Student: The target is an Acyl-CoA_dh_N domain-containing protein from Heteroderinae. The site spans its N-terminal helix, the following loop and helices farther along the chain.

Target sequence: MQLINRRIARTTMASLLVRQPSLSGSTPNLSSKVCAEEAGHVQRAKHFVHNDVIPSASHFDSTGEFPWPWVRRAHALGLMNTGMPAENGGIGLPLKAKIGIFESIAYGDIGLGTTLMVSELSQQPLLYAGTSEQKQKYLGPMLEQPLLAVILKYYFIYFLISGD

Starting minibinder, 85 residues: MDYYDFFAEMFSEFEQEVEREHAKIPSTEETERHKRELLKNIRSARKDALDLLDRHGSEPTPEGDIYYYAALHILLAAIAGVLAM

Computed backbone of the complex, before any changes:
């Protein structure tokens, strides 16, 4: 069952990445210009995949363990929470740069890439609707620790504590 | 195409991929239950994403991009949910 689940997820993710619509007010040609900071993050994501993810992928596949070491490393490398605004302590990368990071990680492991992207995207409802106190309470810890978040139906959010 | 149609097509393809992959394996009580559970979760996510876009708007405007991201989040969560099953 897990093998077919991975094929289903991989095919659907590949279709999503190919078919994304052009967003309003944005220039779709990211390949012509990426700022140095954004390019640096994509390169770190590629190095993380080659140095950490690929060499140990068979271990996590065979054991079925959740890859907390990869999550911790991605966080330490600044590959998580990259869209968090500067006023909240983040670096505020635009969507195209975040997709580049996600795409690079998903190349090595689709489950890891999807998990990290879902966790980061879960921040948007609170960024739009949260008070300064709520954003600090629910988003601040994600900058400080390698926490994962899940959005449940009707925009309920909770933090997953690292499995250390 | 507007964001509603985009996600409607993405979820339709997602459901079709479940059908295609399960057609490649023997039909047993276990595999049919697994397929039903996958489709139930995907269809629930489709409803949530499409209801959100129908309620708020699906036009490619600055406001509509917000709802695109919300629907994208739901789709990504559904994809991650498949890996957990």
């Amino acid at each position: 069952m897990q093998l077919i689940n991975r094929r289903i997820a991989r095919t659907t993710m590949a279709s999503l990445l190919v078919r994304q619509p052009s967003l309003s007010g944005s220039t779709p040609n990211l390949s012509s210009k990426v700022c140095a900071e954004e390019a640096g993050h994509v390169q770190r994501a590629k190095h993380f995949v080659h140095n950490d993810v690929i060499p140990s992928a068979s271990h996590f596949d065979s054991t079925g363990e959740f890859p907390w070491p990869w999550v911790r490393r991605a966080h330490a490398l600044g590959l998580m929470n990259t869209g968090m605004p500067a006023e909240n302590g983040g670096i505020g990368l635009p969507l195209k740069a975040k997709i580049g990071i996600f795409e690079s990680i998903a190349y090595g492991d689709i489950g890891l890439g999807t998990t990290l992207m879902v966790s980061e995207l879960s921040q948007q409802p609170l960024l739009y609707a949260g008070t300064s106190e709520q954003k600090q309470k629910y988003l601040g810890p994600m900058l400080e620790q390698p926490l994962l978040a899940v959005i449940l139906k009707y925009y309920f959010i909770y933090f997953l504590i690292s499995g250390d | 195409m507007d964001y509603y149609d985009f996600f409607a097509e993405m979820f339709s393809e997602f459901e079709q991929e479940v059908e295609r992959e399960h057609a490649k394996i023997p039909s047993t009580e276990e595999t049919e239950r697994h397929k039903r559970e996958l489709l139930k979760n995907i269809r629930s996510a489709r409803k949530d994403a499409l209801d959100l876009l129908d309620r708020h708007g699906s036009e490619p405007t600055p406001e509509g991009d917000i709802y695109y991201y919300a629907a994208l989040h739901i789709l990504l969560a559904a994809i991650a949910g498949v890996l957990a099953m």

How are mutations in this binder judged?

Tutor: Each design is compared with the running best. Structures and outcomes alike are computed, with no measurement behind them.

Student: With Met10Asp/Pro62Glu, would the binder hold the target more firmly?

Tutor: No, about as firmly as before, by prediction. Binder Met10 lies against target Ser15, Leu16 and Arg19, while Pro62 grazes target Ser24. Neither replacement keeps a steady contact, and the binder shifts. The contacts don't explain why this costs nothing, and the start remains the running best.

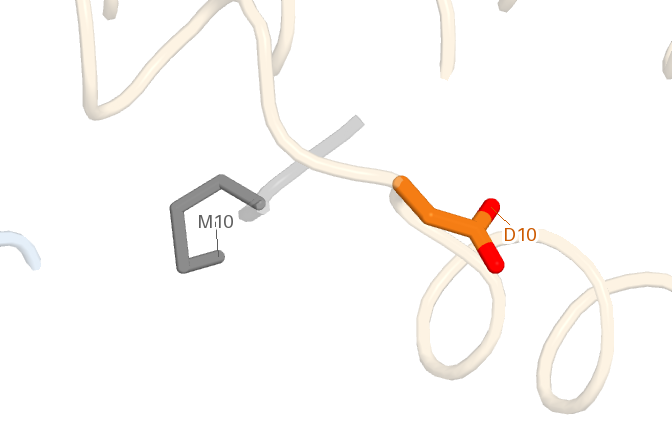
Met10Asp, with the old binder laid onto the new pose, the old side chain gray and the new orange; target residues, blue in close-ups, are too distant to appear. Here and below, any dashes link polar atoms that lie close in one sampled model; only those that persist from model to model count as bonds in the text.

Student: True or false: Met10Ile/Ile25Val binds less tightly than the running best.

Tutor: False; predicted binding is roughly equal, so neither is kept. Ile10 retains target Ser15 and Arg19 but loses Leu16, and Val25 meets target Ile4 as isoleucine does.

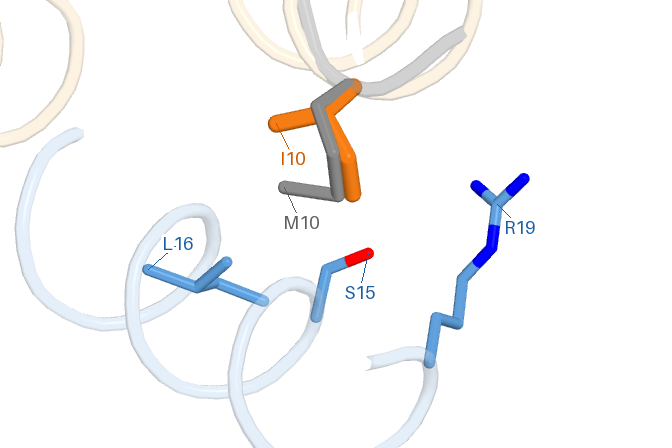
Met10Ile near target Ser15, Leu16 and Arg19, with the old binder laid onto the new pose.

Student: What would you expect Asp65Glu/Tyr69Glu to do to binding?

Tutor: Probably strengthen it, the predictions say, and both carry forward. Glu65 keeps a hydrogen bond to the backbone of target Ser24 but loses the side-chain bond and the contact with target Leu23. Glu69 also leaves Leu23, staying against target Leu95. An acid may suit nearby target Lys98, though neither mutation can be credited alone.

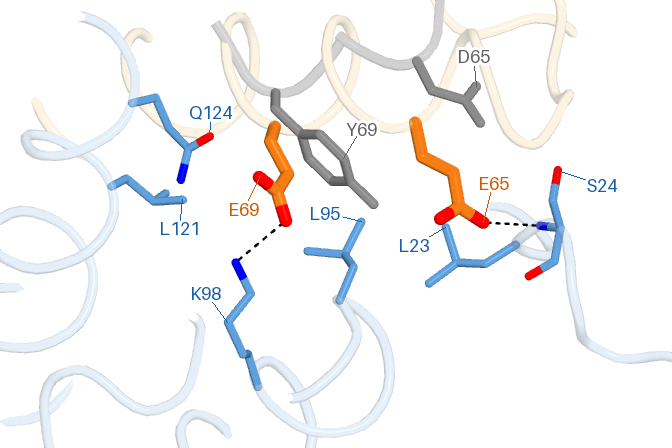
Asp65Glu/Tyr69Glu with target Leu23, Ser24, Leu95, Lys98, Leu121 and Gln124.

Student: If we swap in Phe14Tyr/Val82Thr, does the binder hold on any differently?

Tutor: Not really; the modelled hold is about the same, and both are dropped. Tyr14 still rests on target Ile8 and Thr12, and Thr82 on target Asn5 and Ile8. Their similar shapes probably preserve the fit despite the new hydroxyls.

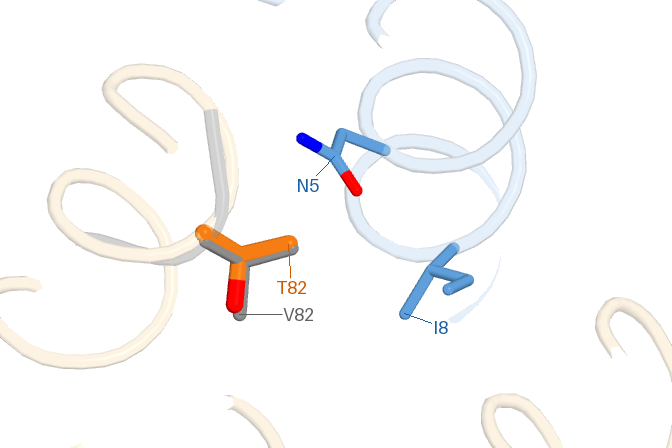
Val82Thr beside target Asn5 and Ile8.

Student: How does Glu17Gln/Met85Ala fare against the target?

Tutor: It fares better in prediction and becomes the running best. Gln17 sheds a negative charge and keeps target Thr11, though not Ile8. Ala85, like the methionine, only brushes target Asn5. These contacts offer no clear reason for the gain.

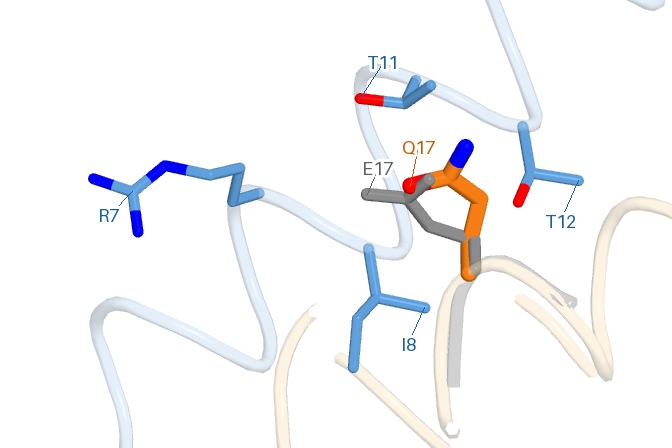
Glu17Gln with target Arg7, Ile8, Thr11 and Thr12.

Student: Would Tyr68Asn give a firmer hold?

Tutor: No, a far weaker one is predicted, so it is discarded. The binder's Tyr68 sits against target Pro21, Leu23 and Leu95, a nonpolar patch that small, polar asparagine probably cannot cover. The variant has no reliable placement, so its contacts are unknown.

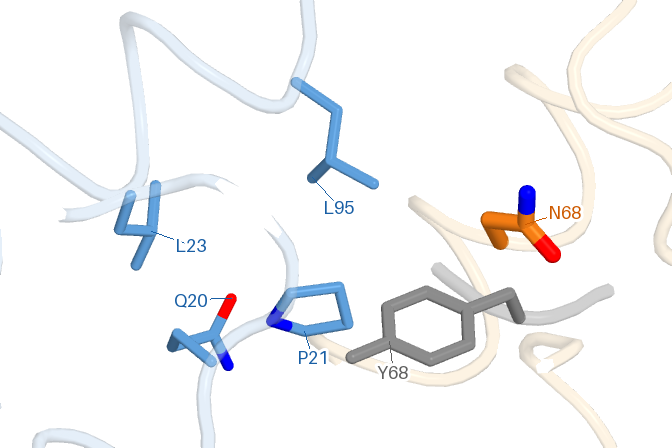
Tyr68Asn with target Gln20, Pro21, Leu23 and Leu95.

Student: True or false: Met10Ile alone binds less tightly than the running best.

Tutor: False; it is predicted to bind more tightly, and it is kept. Met10 touches target Ser15 and Leu16, and Ile10 only Ser15, while binder His73 gains a hydrogen bond to target Ser122. Local packing doesn't explain the gain. The earlier neutral result involves Ile25Val and a different background, and either could matter.

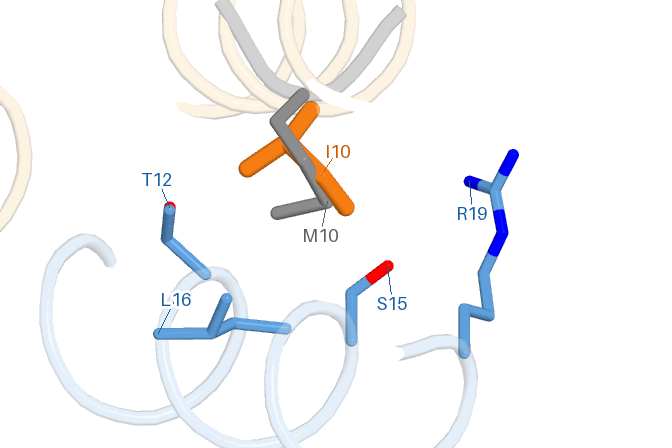
Met10Ile with target Thr12, Ser15, Leu16 and Arg19.

Student: What should Ala77Gly do to binding, if anything?

Tutor: Probably nothing, by prediction, and alanine stays. Both residues only skim target Val118, so the methyl group seems to contribute little.

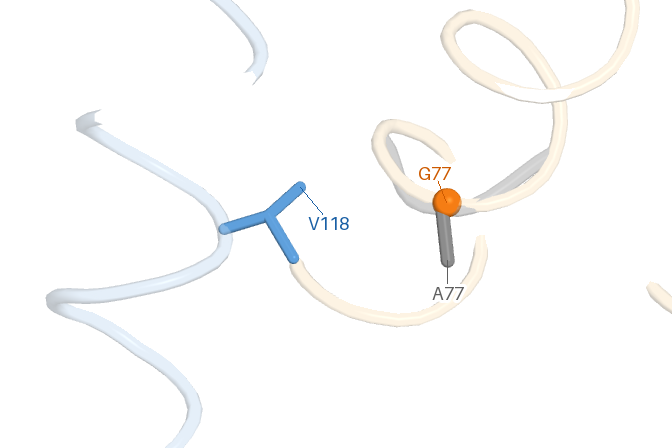
Ala77Gly beside target Val118.

Student: Does swapping in Glu30Ala/His34Asn change the hold?

Tutor: Yes, it loses much of its predicted hold and is dropped. Ala30 grazes target Met1, where Glu30 has no steady contact. Asn34 keeps histidine's contact with Met1 and hydrogen bond to target Asn5. But the binder shifts: its Asp48 loses a salt bridge to target Lys153, and its Tyr68 and Glu69 leave target Leu95. Those distant losses may be the cause.

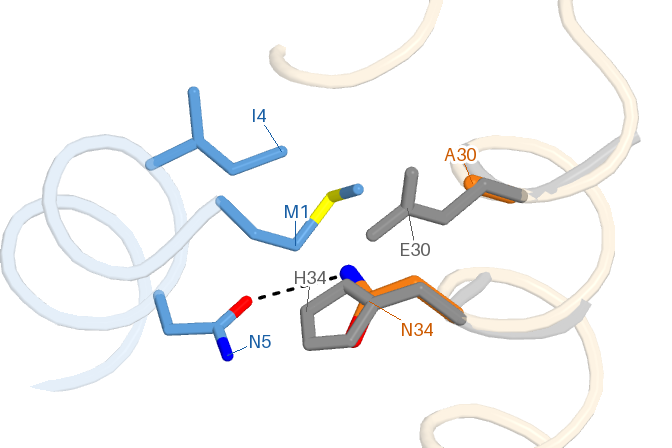
Glu30Ala/His34Asn near target Met1, Ile4 and Asn5, with the old binder laid onto the new pose.

Student: How does Ile66Asn compare with the running best?

Tutor: It fares about equally in prediction and is not adopted. Ile66 leans on target Tyr128, which asparagine hardly reaches, suggesting that this contact is dispensable.

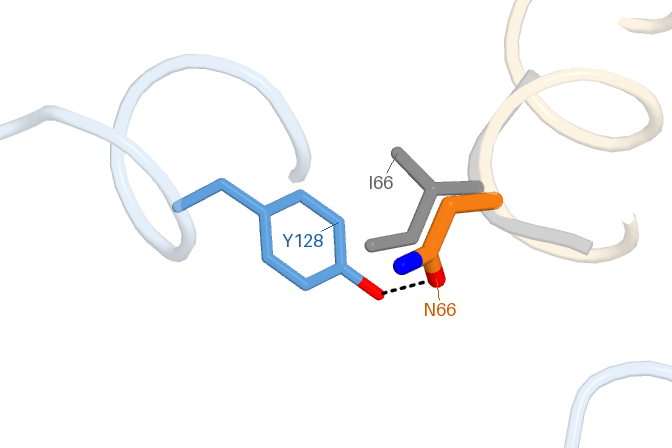
Ile66Asn beside target Tyr128.

Student: Would the binder grip more firmly with Glu21Trp?

Tutor: No, the computed grip is far weaker, so glutamate stays. Glu21 lies along target Arg7 and Ile8 and forms a salt bridge with the arginine. Tryptophan removes the charge and adds bulk, either of which could hurt, but no trustworthy pose emerges.

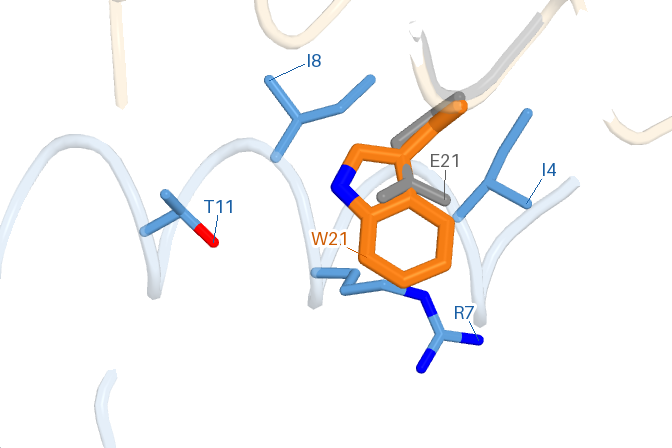
Glu21Trp laid onto the earlier pose, near target Ile4, Arg7, Ile8 and Thr11.

Student: True or false: Leu38Pro/Leu76Gln binds less tightly.

Tutor: True, far less tightly in prediction, and it is rejected. Leu76 nestles against target Met13 and Met117, whereas Gln76, in a different pose, only skims target Leu148 through Leu152. Pro38 loses leucine's light touch on target Asn5 and Ile8. Proline may disrupt the binder's second helix, and glutamine may suit the methionines poorly; the effects can't be separated.

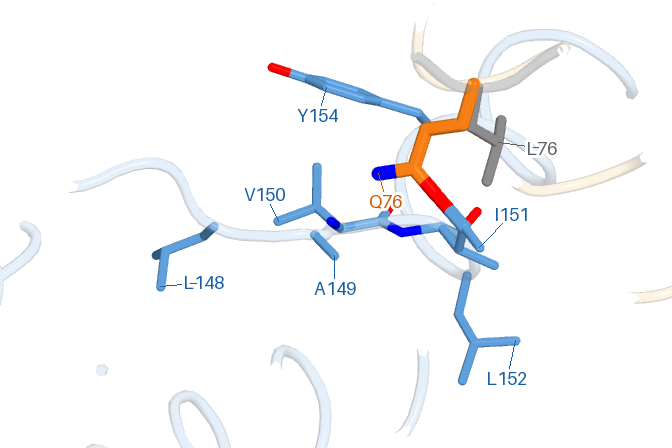
Leu76Gln near target Leu148 through Leu152 and Tyr154, with the old binder laid onto the new pose.

Student: What would you expect from Leu83Glu?

Tutor: Much weaker predicted binding, so leucine stays. Leu83 touches target Arg6, Ala9 and Ile110, while Glu83 keeps only Ala9. Despite the arginine, this spot appears to prefer a nonpolar side chain.

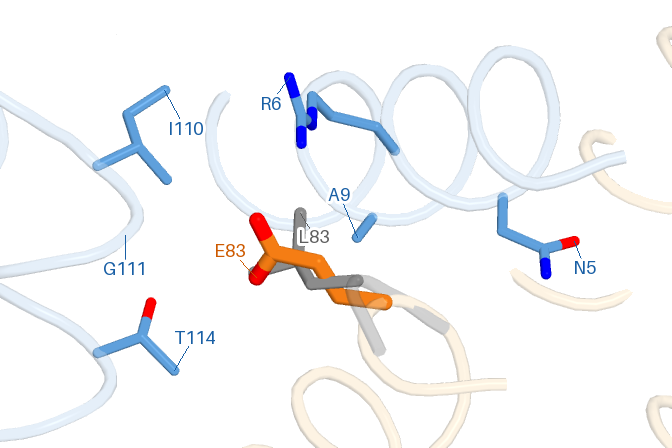
Leu83Glu with target Asn5, Arg6, Ala9, Ile110, Gly111 and Thr114.

Student: If we swap in Phe6Leu/His73Val, is the hold any different?

Tutor: Yes, the modelled hold falls sharply, and neither is kept. Phe6 spans target Leu16, Arg19, Gln20 and Pro21. His73 meets target Val118, Leu121 and Ser122, hydrogen bonding to the serine. Both replacements are smaller, and valine cannot make that bond, but without a dependable pose the cause is uncertain.

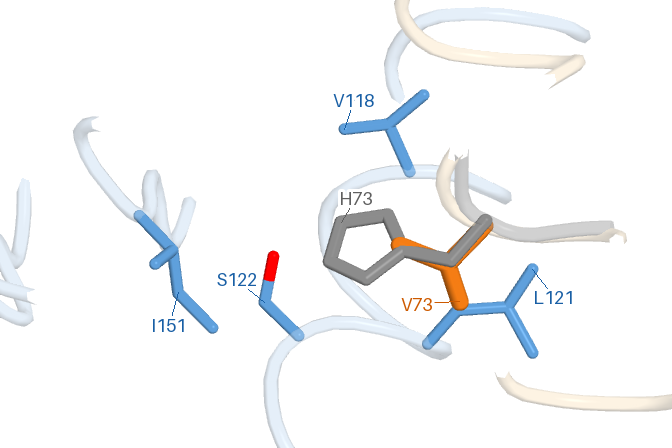
His73Val laid onto the earlier pose, near target Val118, Leu121, Ser122 and Ile151.

Student: How does His34Tyr/Asp48Phe fare?

Tutor: Far worse in prediction, so it is set aside. Tyr34 preserves histidine's contacts with target Met1 and Asn5. Phe48 loses the salt bridge to target Lys153 and finds no steady partner, and binder His73 loses its bond to target Ser122. The missing charge pair is a plausible cause, though tyrosine may contribute.

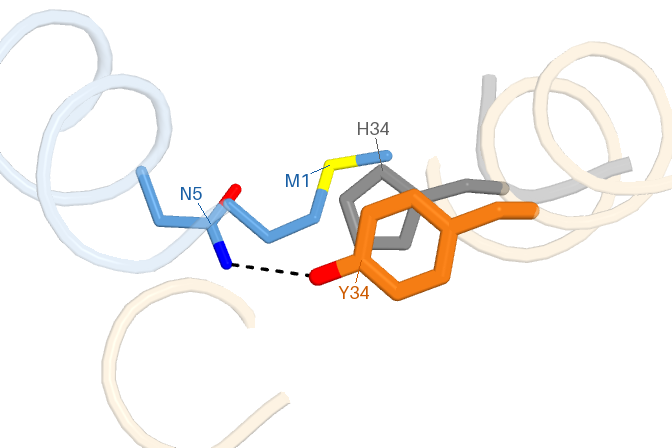
His34Tyr beside target Met1 and Asn5.

Student: Would Thr31Val/Tyr68Gly hold the target more firmly?

Tutor: No, far less firmly by prediction, and it is dropped. Thr31 touches target Met1, and Tyr68 covers target Pro21, Leu23 and Leu95; the variant cannot be placed reliably. Losing the ring probably hurts, as with Tyr68Asn, although Val31 could share the blame.

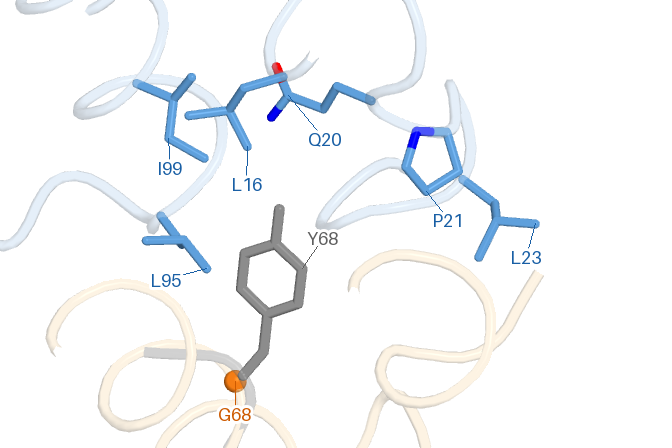
Tyr68Gly with target Leu16, Gln20, Pro21, Leu23, Leu95 and Ile99.

Student: True or false: Glu9Asp/Ile10His binds less tightly.

Tutor: True, predicted binding is far weaker, and neither is kept. Glu9 pairs with target Arg19, and Ile10 rests on target Ser15. Aspartate may fall short of the arginine, or histidine may fit badly, but the pose is too uncertain to tell.

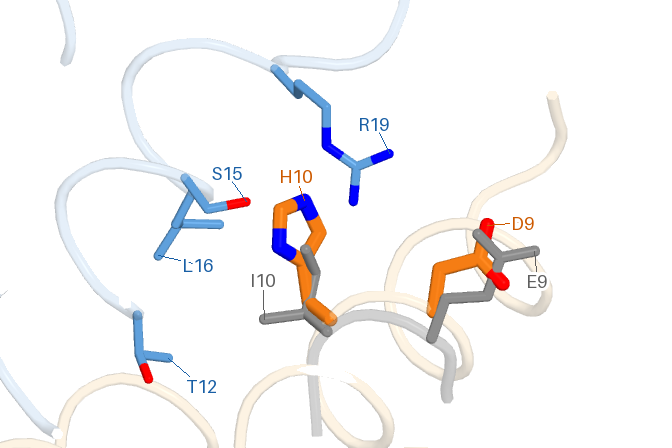
Glu9Asp/Ile10His with target Thr12, Ser15, Leu16 and Arg19.

Student: Which design is best overall?

Tutor: The one carrying Met10Ile/Glu17Gln/Asp65Glu/Tyr69Glu/Met85Ala. It is predicted to bind far better than the start, with a confidently modelled interface.

Final sequence: MDYYDFFAEIFSEFEQQVEREHAKIPSTEETERHKRELLKNIRSARKDALDLLDRHGSEPTPEGEIYYEAALHILLAAIAGVLAA

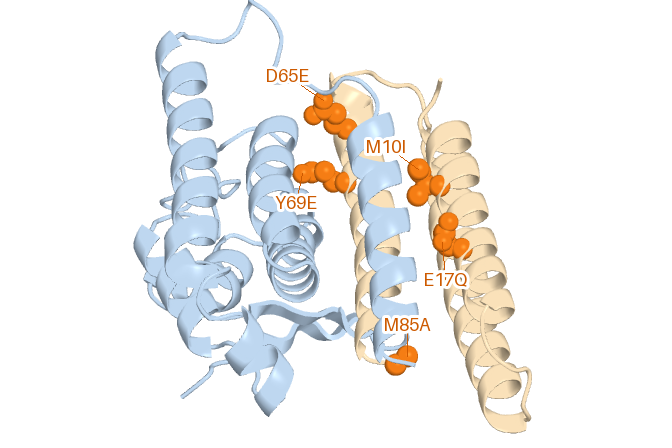
The final complex, with the target pale blue, the binder pale orange and side chains that differ from the start as orange spheres.

Student: So what does this target want from a binder?

Tutor: The predictions favor nonpolar coverage, most clearly binder Tyr68 on target Pro21, Leu23 and Leu95, and binder Leu83 by target Ala9 and Ile110. Paired mutations suggest, less directly, keeping the binder's aromatic Phe6, nonpolar Leu76 and hydrogen-bonding His73.

They also favor binder acids facing target bases: Glu21 with Arg7, Glu9 with Arg19, Asp48 with Lys153 and, in the final complex, Glu69 with Lys98, though only Glu21 is changed alone. On the binder, isoleucine suits position 10 in this background, while Glu65 with Glu69, and Gln17 with Ala85, help as pairs. Positions 66 and 77 tolerate the changes tried.

The predictions argue against shrinking binder Tyr68, putting an acid at 83 or replacing Glu21 with a bulky aromatic, and more tentatively against replacing His34 or placing proline in the second helix.